# Mutating a helical minibinder against a DUF6273 protein

The target was a DUF6273 domain-containing protein from the bacterial family Lachnospiraceae.

Target sequence: MKEENIGVLSAGERFGFKGFEWIVLDNNVDGGVLVIMASAWNNEEYSFDDDGCNNYAKSSLRRKLLNELLPVLGEDNLIPHEVDMVADNGDDRYGTVTDRVFILSCDEYRKYRKHVPLLPEWMWTCTPWYISDAGHGSHVRYVNVTGILNHYNAYYGYGVAPACVFNPKNLKLHRQVQMVEA

Its binding site spanned strands and loops. The strands supplied Tyr142, Asn144, Ile148, Asn150, His151 and Tyr152. The loops added Asn43 and Glu45, Pro120 through Trp122, Val145 and Thr146, and Tyr156 through Tyr158.

Starting binder sequence: MTKFEEIQKEAIKIAKEWYKKGLDPGVILNKFDYQFKDVYAISSPEEKKFLNEILKAVLEVLKKA

Co-folded model of the target and the binder:
């Protein structure tokens, strides 16, 4: 092979793209490379939802990711991924969304734990803690700096490590500095 | 010794005492997270750094236990 793409990277390897540093979680997801941002998005903390709702599909955080980050990364560089909002207690009434930019669920965090960065801002997941019979909930699972999963009110702010599945076909790897160009 | 160092030393002492009483290291870490999450949510960036250093210090002590 005369030229390599990011598909040759193994889990745990890092690369730069669009001004962000990314960590490979799994190079064989949905036909692409599942990655997570190596530090908190914009070095900031975000509420999960400005109105304190734990439904990721309707959350202000999801809207920010899709409106502000997705255009920067380029829709054509990303493969849609199913985001499952099943709650810790198994309640699945929030269903799923299919997004090109997202944040990990608790299940995905557990699966990829050894490669997921532990952020000083802590980190939201998309997993609701509990959904009431009326279809409401305010608490979301998060990861603290030591890797413990807990839950907190969606209105408060934690770090966000965006994840996505890169389509490797046109993302060339510059090995010396681990830079990627579209 | 700074006030931060005194609080960190006390947190390490408590973690060791809980471990000797038979509490699982994960339970100990969760107890500290549970106590800290409300404070963290309203803390300044410097205070958050301080809280994170305490949590990491407890983790390191439990790894060596």
């Amino acid at each position: 092979m005369k030229e390599e793409n990011i598909g040759v990277l193994s889990a745990g390897e890092r690369f730069g793209f669009k001004g962000f540093e990314w960590i490979v979680l799994d190079n064989n997801v949905d036909g692409g490379v599942l990655v997570i941002m190596a530090s908190a998005w914009n070095n900031e903390e975000y509420s999960f939802d400005d109105d304190g709702c734990n439904n990721y599909a309707k959350s202000s955080l999801r809207r920010k990711l899709l409106n502000e980050l997705l255009p920067v990364l380029g829709e054509d560089n990303l493969i849609p991924h199913e985001v499952d909002m099943v709650a810790d207690n198994g309640d699945d009434r929030y269903g799923t969304v299919t997004d090109r930019v997202f944040i990990l669920s608790c299940d995905e965090y557990r699966k990829y734990r050894k490669h997921v960065p532990l952020l000083p801002e802590w980190m939201w997941t998309c997993t609701p803690w509990y959904i009431s019979d009326a279809g409401h909930g305010s608490h979301v699972r998060y990861v603290n700096v030591t890797g413990i999963l807990n839950h907190y009110n969606a209105y408060y702010g934690y770090g966000v490590a965006p994840a996505c599945v890169f389509n490797p076909k046109n993302l060339k790897l510059h090995r010396q500095v681990q830079m990627v160009e579209a | 010794m700074t006030k931060f160092e005194e609080i960190q030393k006390e947190a390490i002492k408590i973690a060791k005492e809980w471990y000797k009483k038979g509490l699982d290291p994960g339970v100990i870490l969760n107890k500290f997270d549970y106590q800290f999450k409300d404070v963290y949510a309203i803390s300044s960036p410097e205070e958050k750094k301080f809280l994170n250093e305490i949590l990491k210090a407890v983790l390191e002590v439990l790894k060596k236990a």

This 65-residue minibinder met the site with its second and third helices. Each candidate was made from the best design so far, called the incumbent, and compared with it. All structures and outcomes described here were computed, and none was tested by experiment.

## Lys37 to Gln

Mutating binder Lys37 to Gln, in helix 2, made predicted binding stronger. The lysine had rested against target Trp122, Tyr142 and Tyr152 and hydrogen-bonded to the backbone of His151. Glutamine kept that bond and the packing with Trp122 and Tyr152, and formed a hydrogen bond to Tyr142. A neutral amide probably suited these aromatic surroundings better than a charge.

Nearby, binder Asp33 and Phe36 came against target Trp122, and binder Tyr40 moved its hydrogen bond from the backbone of target Pro120 to that of Trp122. This candidate became the incumbent.

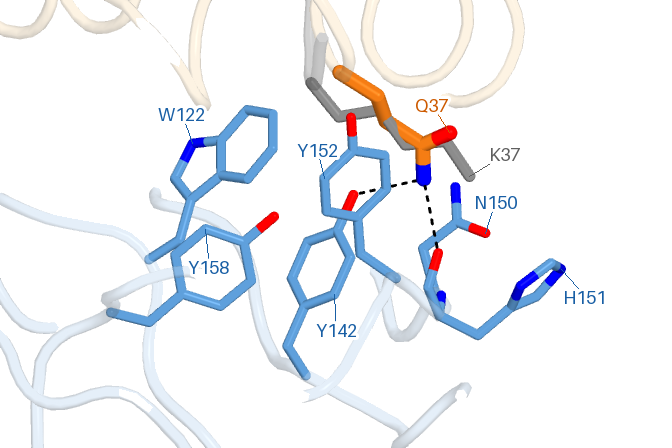
Binder Lys37 to Gln near target Trp122, Tyr142, His151 and Tyr152, with the old side chain in gray, the new one in orange and target residues in blue. In every panel, a dashed line is a polar contact in that particular model; the text counts only contacts that most of the models share.

## Tyr40 to Lys

The predicted effect of changing binder Tyr40 to Lys was strongly negative. From helix 2, the tyrosine had lain against target Trp122 and Tyr158 while bonding to the Trp122 backbone. Lysine still touched Trp122, and it made a salt bridge to target Glu45 and a hydrogen bond to the Glu121 backbone. However, it lost Tyr158, and binder Asp33, Phe36 and Lys48 each lost some packing. The new polar contacts apparently could not replace a broad ring among aromatic neighbors.

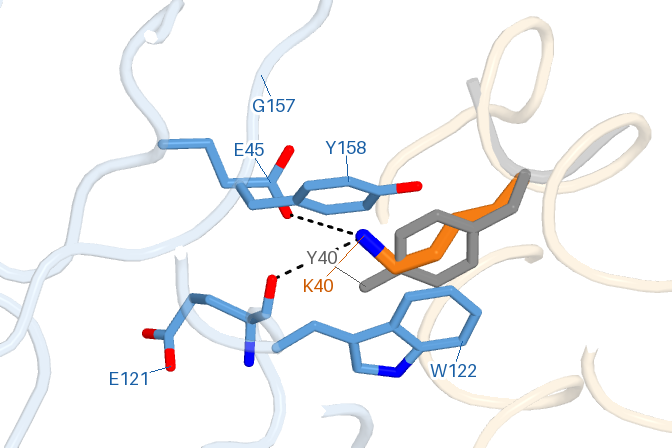
Binder Tyr40 to Lys, with target Glu45, Glu121, Trp122 and Tyr158.

## Asn52 to Thr

With binder Asn52 mutated to Thr in helix 3, predicted binding was far weaker. Asparagine had linked two target loops, hydrogen-bonding to Trp122 and the Pro120 backbone while leaning on Val145. The candidate could not be placed reliably on the target, so its own contacts were unknown. An amide can donate and accept hydrogen bonds through separate atoms, an arrangement that threonine's hydroxyl probably could not reproduce.

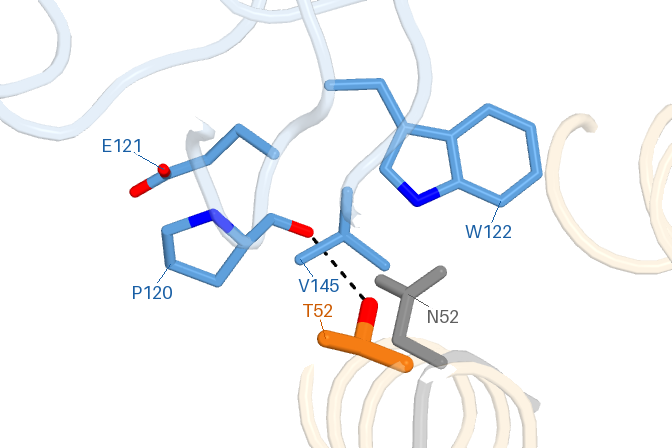
Binder Asn52 to Thr beside target Pro120, Glu121, Trp122 and Val145.

## Asn52 to Val

Changing binder Asn52 to Val was computed to be highly unfavorable, and again no dependable binding arrangement emerged. Valine might have suited target Val145, but its side chain had no means of hydrogen-bonding to Pro120 or Trp122. Both valine and threonine also branch at the beta carbon, which helices tolerate poorly. Together, the two results suggested that similar size was no substitute for the amide's shape and polarity.

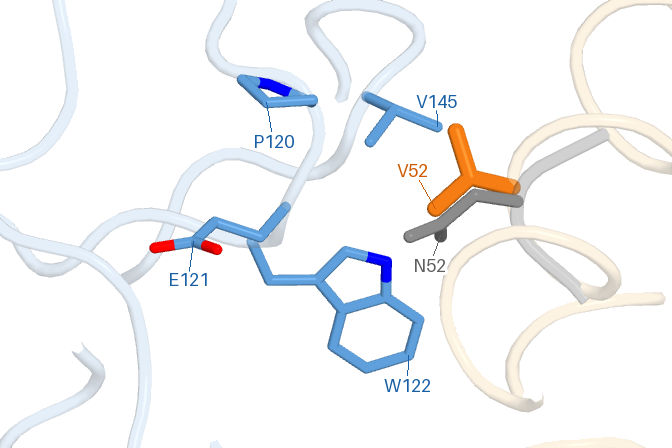
Binder Asn52 to Val, superimposed on the incumbent's pose, with target Pro120, Glu121, Trp122 and Val145.

## Asp33 to Leu, Tyr40 to Glu and Lys48 to His

One candidate combined binder Asp33 to Leu, Tyr40 to Glu and Lys48 to His, with a large negative predicted effect. In the incumbent, Asp33 had hydrogen-bonded to target Tyr142, Asn144 and Asn150, Tyr40 had engaged target Trp122 and Tyr158, and Lys48 had paired with target Glu45.

The new complex was too uncertain to interpret. Leucine could not have supplied the aspartate's bonds, glutamate may have been repelled by the acidic loops, and histidine is usually uncharged. The loss could not be assigned to any one mutation.

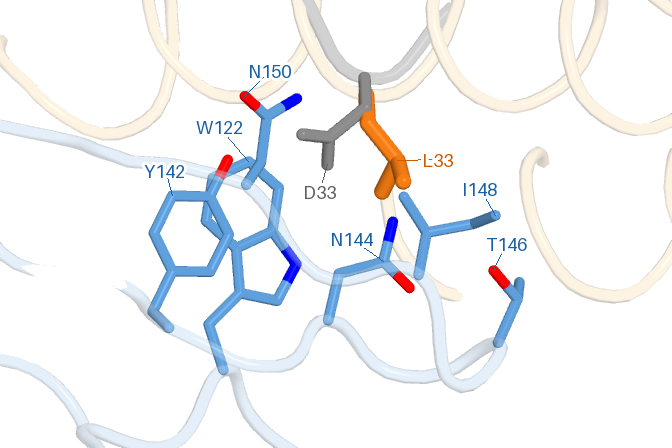
Binder Asp33 to Leu, overlaid on the incumbent's pose, near target Tyr142, Asn144 and Asn150.

## Leu59 to Ala

Shortening binder Leu59 to Ala weakened predicted binding. Both side chains, late in helix 3, touched target Thr146, although alanine offered less surface. Elsewhere, binder Asp33 and Phe36 slipped off target Trp122 and the hydrogen bond from binder Tyr40 returned to target Pro120, while binder Asp38 and Tyr40 gained some packing. Leucine's bulk may have helped seat the helices, so that trimming it affected more than its direct partner.

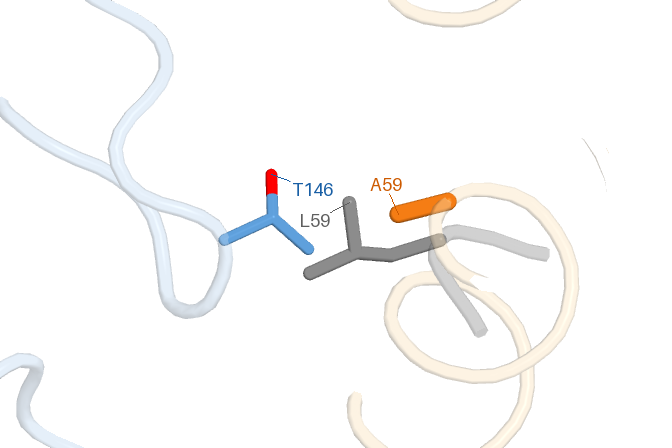
Binder Leu59 to Ala next to target Thr146.

## Asp38 to Phe

The mutation of binder Asp38 to Phe, in helix 2, was computed to be unfavorable. Aspartate had hydrogen-bonded to target Tyr152, whereas phenylalanine only grazed it. Binder Asp33 and Phe36 also lost their contact with target Trp122, and binder Tyr40 bonded to the Pro120 backbone of the target instead. Placing one ring near another evidently did not guarantee enough packing to repay a lost hydrogen bond.

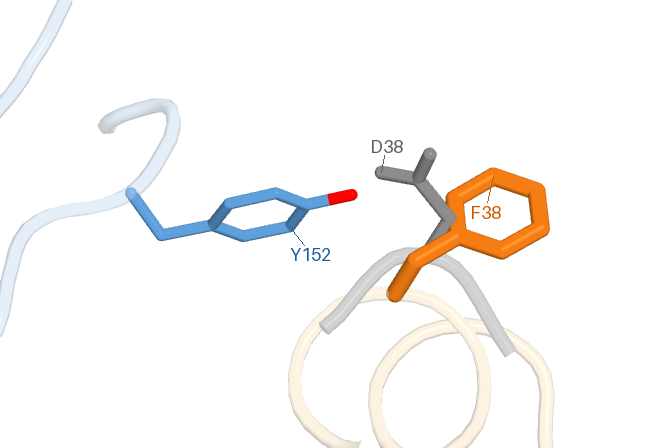
Binder Asp38 to Phe beside target Tyr152.

## Leu55 to Thr

Predicted binding was weaker when binder Leu55 was changed to Thr. Leucine had reached from helix 3 to both Trp122 and Val145 of the target, but threonine retained only Val145. The shorter, more polar side chain probably covered this hydrophobic patch less completely. The incumbent still carried Gln37 as its only mutation.

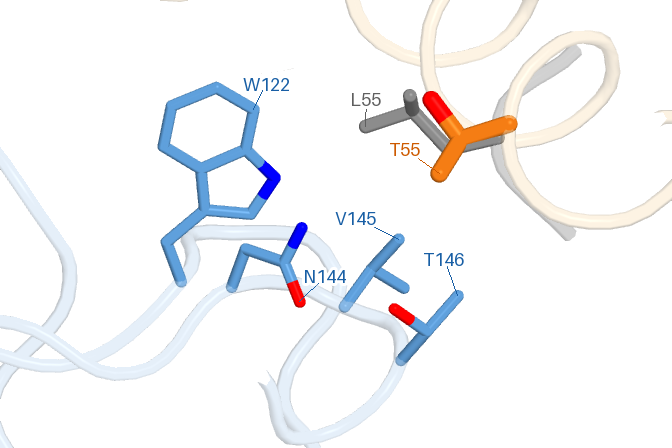
Binder Leu55 to Thr, with target Trp122, Asn144, Val145 and Thr146.

## Leu51 to Ile

Changing binder Leu51 to Ile had a positive predicted effect. Neither residue at this helix 3 position made lasting contact with the target, and the only interface change was that binder Asp33 and Phe36 ceased to pack against target Trp122. The contacts did not explain the gain, although altered packing within the binder was a possibility. Ile51 was carried forward with Gln37.

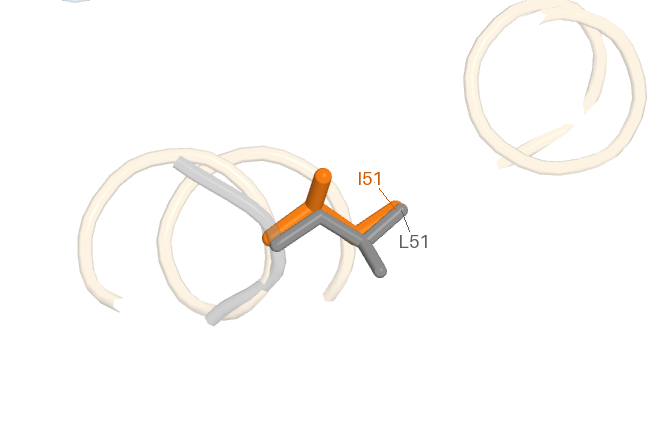
Binder Leu51 to Ile, with no target residue near enough to be shown.

## Tyr40 to Ile

Mutating binder Tyr40 to Ile left predicted binding much weaker. Tyrosine had bonded to the backbone of target Trp122 and packed with Trp122 and Tyr158, while the isoleucine candidate had no trustworthy placement. Since both a charged chain and a branched hydrocarbon had now fared badly here, the position seemed to depend on tyrosine's flat ring, its hydroxyl or both.

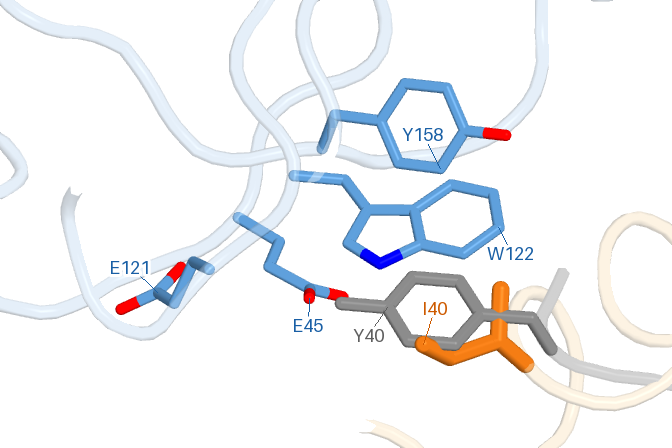
Binder Tyr40 to Ile among target Glu45, Glu121, Trp122 and Tyr158.

## Gln37 to Lys, Asn52 to Lys and Lys56 to Pro

The combination of binder Gln37 to Lys, Asn52 to Lys and Lys56 to Pro was computed to be very unfavorable, and its contacts could not be established. The first mutation undid the glutamine that bonded to target Tyr142. The second removed the amide that held target Pro120 and Trp122. The third put proline, which lacks a backbone amide hydrogen, inside helix 3 where lysine had touched target Val145. Each was a plausible cause, but their effects could not be separated.

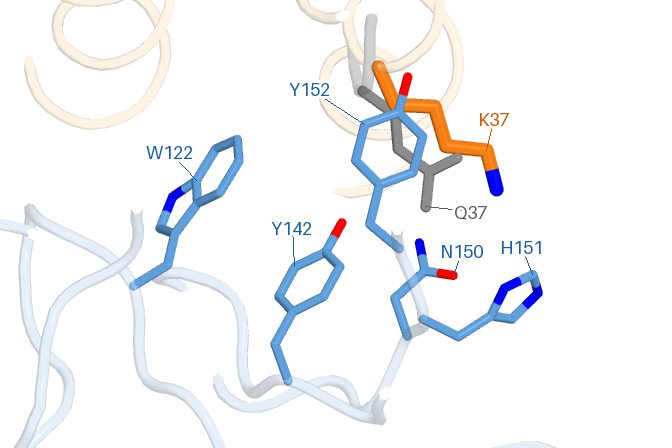
Binder Gln37 to Lys near target Trp122, Tyr142, His151 and Tyr152.

## Leu29 to Pro

For binder Leu29 to Pro, the predicted effect was sharply negative. Leucine, early in helix 2, had sat against target Ile148, which proline scarcely reached. Renewed contact between binder Asp33 and target Trp122 did not compensate. The cost probably reflected the lost hydrophobic pairing, perhaps compounded by proline's disturbance of the helix.

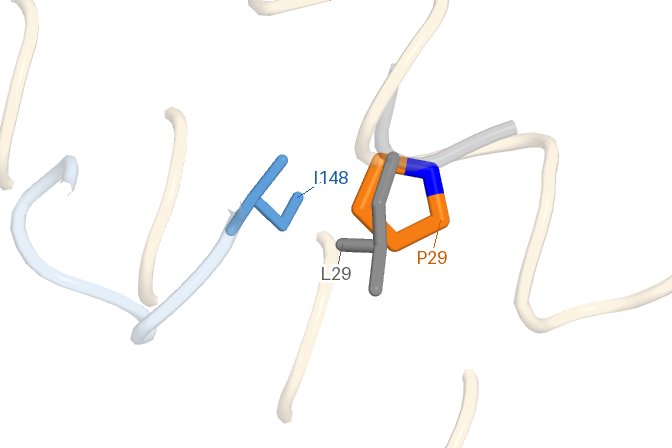
Binder Leu29 to Pro beside target Ile148.

## Leu55 to Ser

A candidate changing binder Leu55 to Ser showed far weaker predicted binding. Leucine's packing with target Trp122 and Val145 gave way to glancing contact with Val145 and Thr146, although binder Asp33 regained target Trp122. Threonine had preserved the Val145 packing and had cost less against its own incumbent. The trend suggested that this position needed nonpolar bulk.

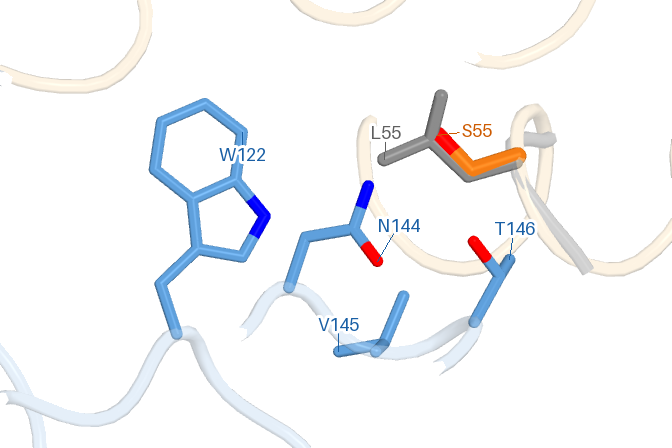
Binder Leu55 to Ser, with target Trp122, Asn144, Val145 and Thr146.

## Pro45 to Lys, Lys48 to Arg and Lys56 to Leu

Three mutations in binder helix 3, Pro45 to Lys, Lys48 to Arg and Lys56 to Leu, were together computed to be favorable. Proline had made no persistent target contact, but the new Lys45 formed salt bridges with target Glu45 and Glu121 and a hydrogen bond to the Asn43 backbone. At binder position 48, arginine exchanged lysine's salt bridge with target Glu45 for a hydrogen bond to the Gly157 backbone. Binder Leu56 kept the contact with target Val145, now through a nonpolar side chain, and binder Asp33 gained packing with target Tyr142.

Better matching of both charge and hydrophobicity could have accounted for the gain, though no mutation was tested alone. All three passed into the new incumbent.

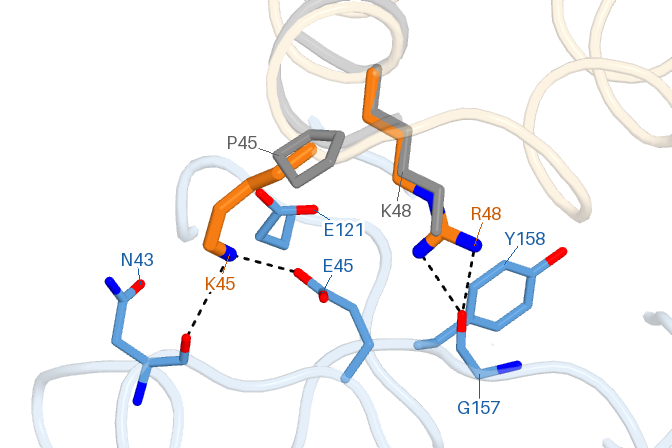
Binder Pro45 to Lys and Lys48 to Arg, with target Asn43, Glu45, Glu121 and Gly157.

## Glu6 to Lys

Mutating binder Glu6 to Lys left predicted binding essentially unchanged. This helix 1 position had no regular contact with the target in either form, which probably explained its tolerance of a charge reversal. The salt bridge from binder Lys45 to target Glu121 disappeared without evident cost. The incumbent was retained.

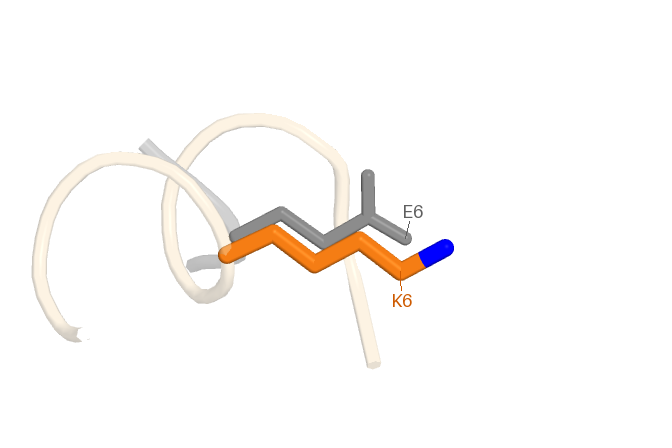
Binder Glu6 to Lys, with no target residue close enough to appear.

## Phe36 to Tyr

The predicted effect of binder Phe36 to Tyr was neutral. Either ring merely brushed target Trp122 from helix 2, and the added hydroxyl found no target partner. Binder Lys45 again lost its bridge to target Glu121, suggesting that this particular pairing contributed little. The mutation was not kept.

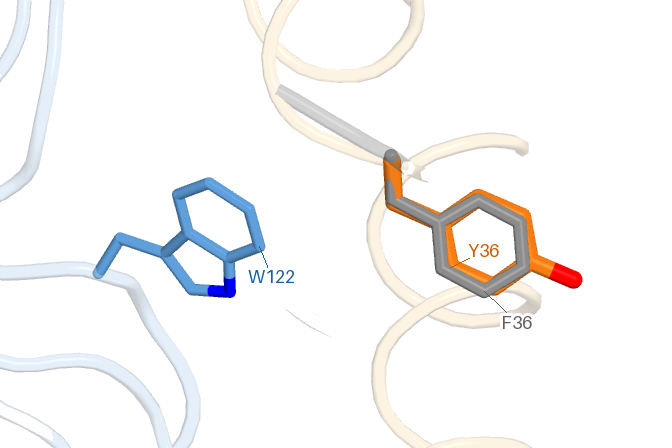
Binder Phe36 to Tyr next to target Trp122.

## The design with Gln37, Lys45, Arg48, Ile51 and Leu56

The best design overall carried Lys37 to Gln, Pro45 to Lys, Lys48 to Arg, Leu51 to Ile and Lys56 to Leu. Its predicted binding was much stronger than that of the starting binder, and its interface was modelled with confidence.

Final binder sequence: MTKFEEIQKEAIKIAKEWYKKGLDPGVILNKFDYQFQDVYAISSKEERKFINEILLAVLEVLKKA

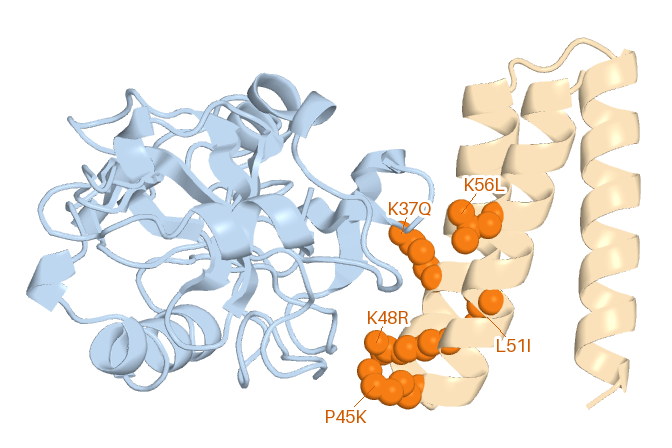
The whole final complex, with the target in pale blue, the binder in pale orange and side chains that differ from the start as orange spheres.

On binder helix 2, the predictions favored polar groups facing the target's strands: Gln37 for Tyr142 and the His151 backbone, and Asp38 for Tyr152. Binder Asp33 bonded to target Tyr142, Asn144 and Asn150, although its contribution was never isolated. On either side of these, the preferred residues were a hydrophobic Leu29 against target Ile148 and an aromatic Tyr40 against target Trp122 and Tyr158.

On binder helix 3, they favored the amide of Asn52 for target Pro120 and Trp122, and full-sized leucines at 55 and 59 over target Trp122, Val145 and Thr146. Basic residues at binder positions 45 and 48 and leucine at 56 were favored as a set, while Ile51 helped without a direct contact. The predictions argued against replacing binder Tyr40 or Asn52, shrinking the contacting leucines, trading a hydrogen bond for a ring that did not pack, and introducing proline within either binding helix.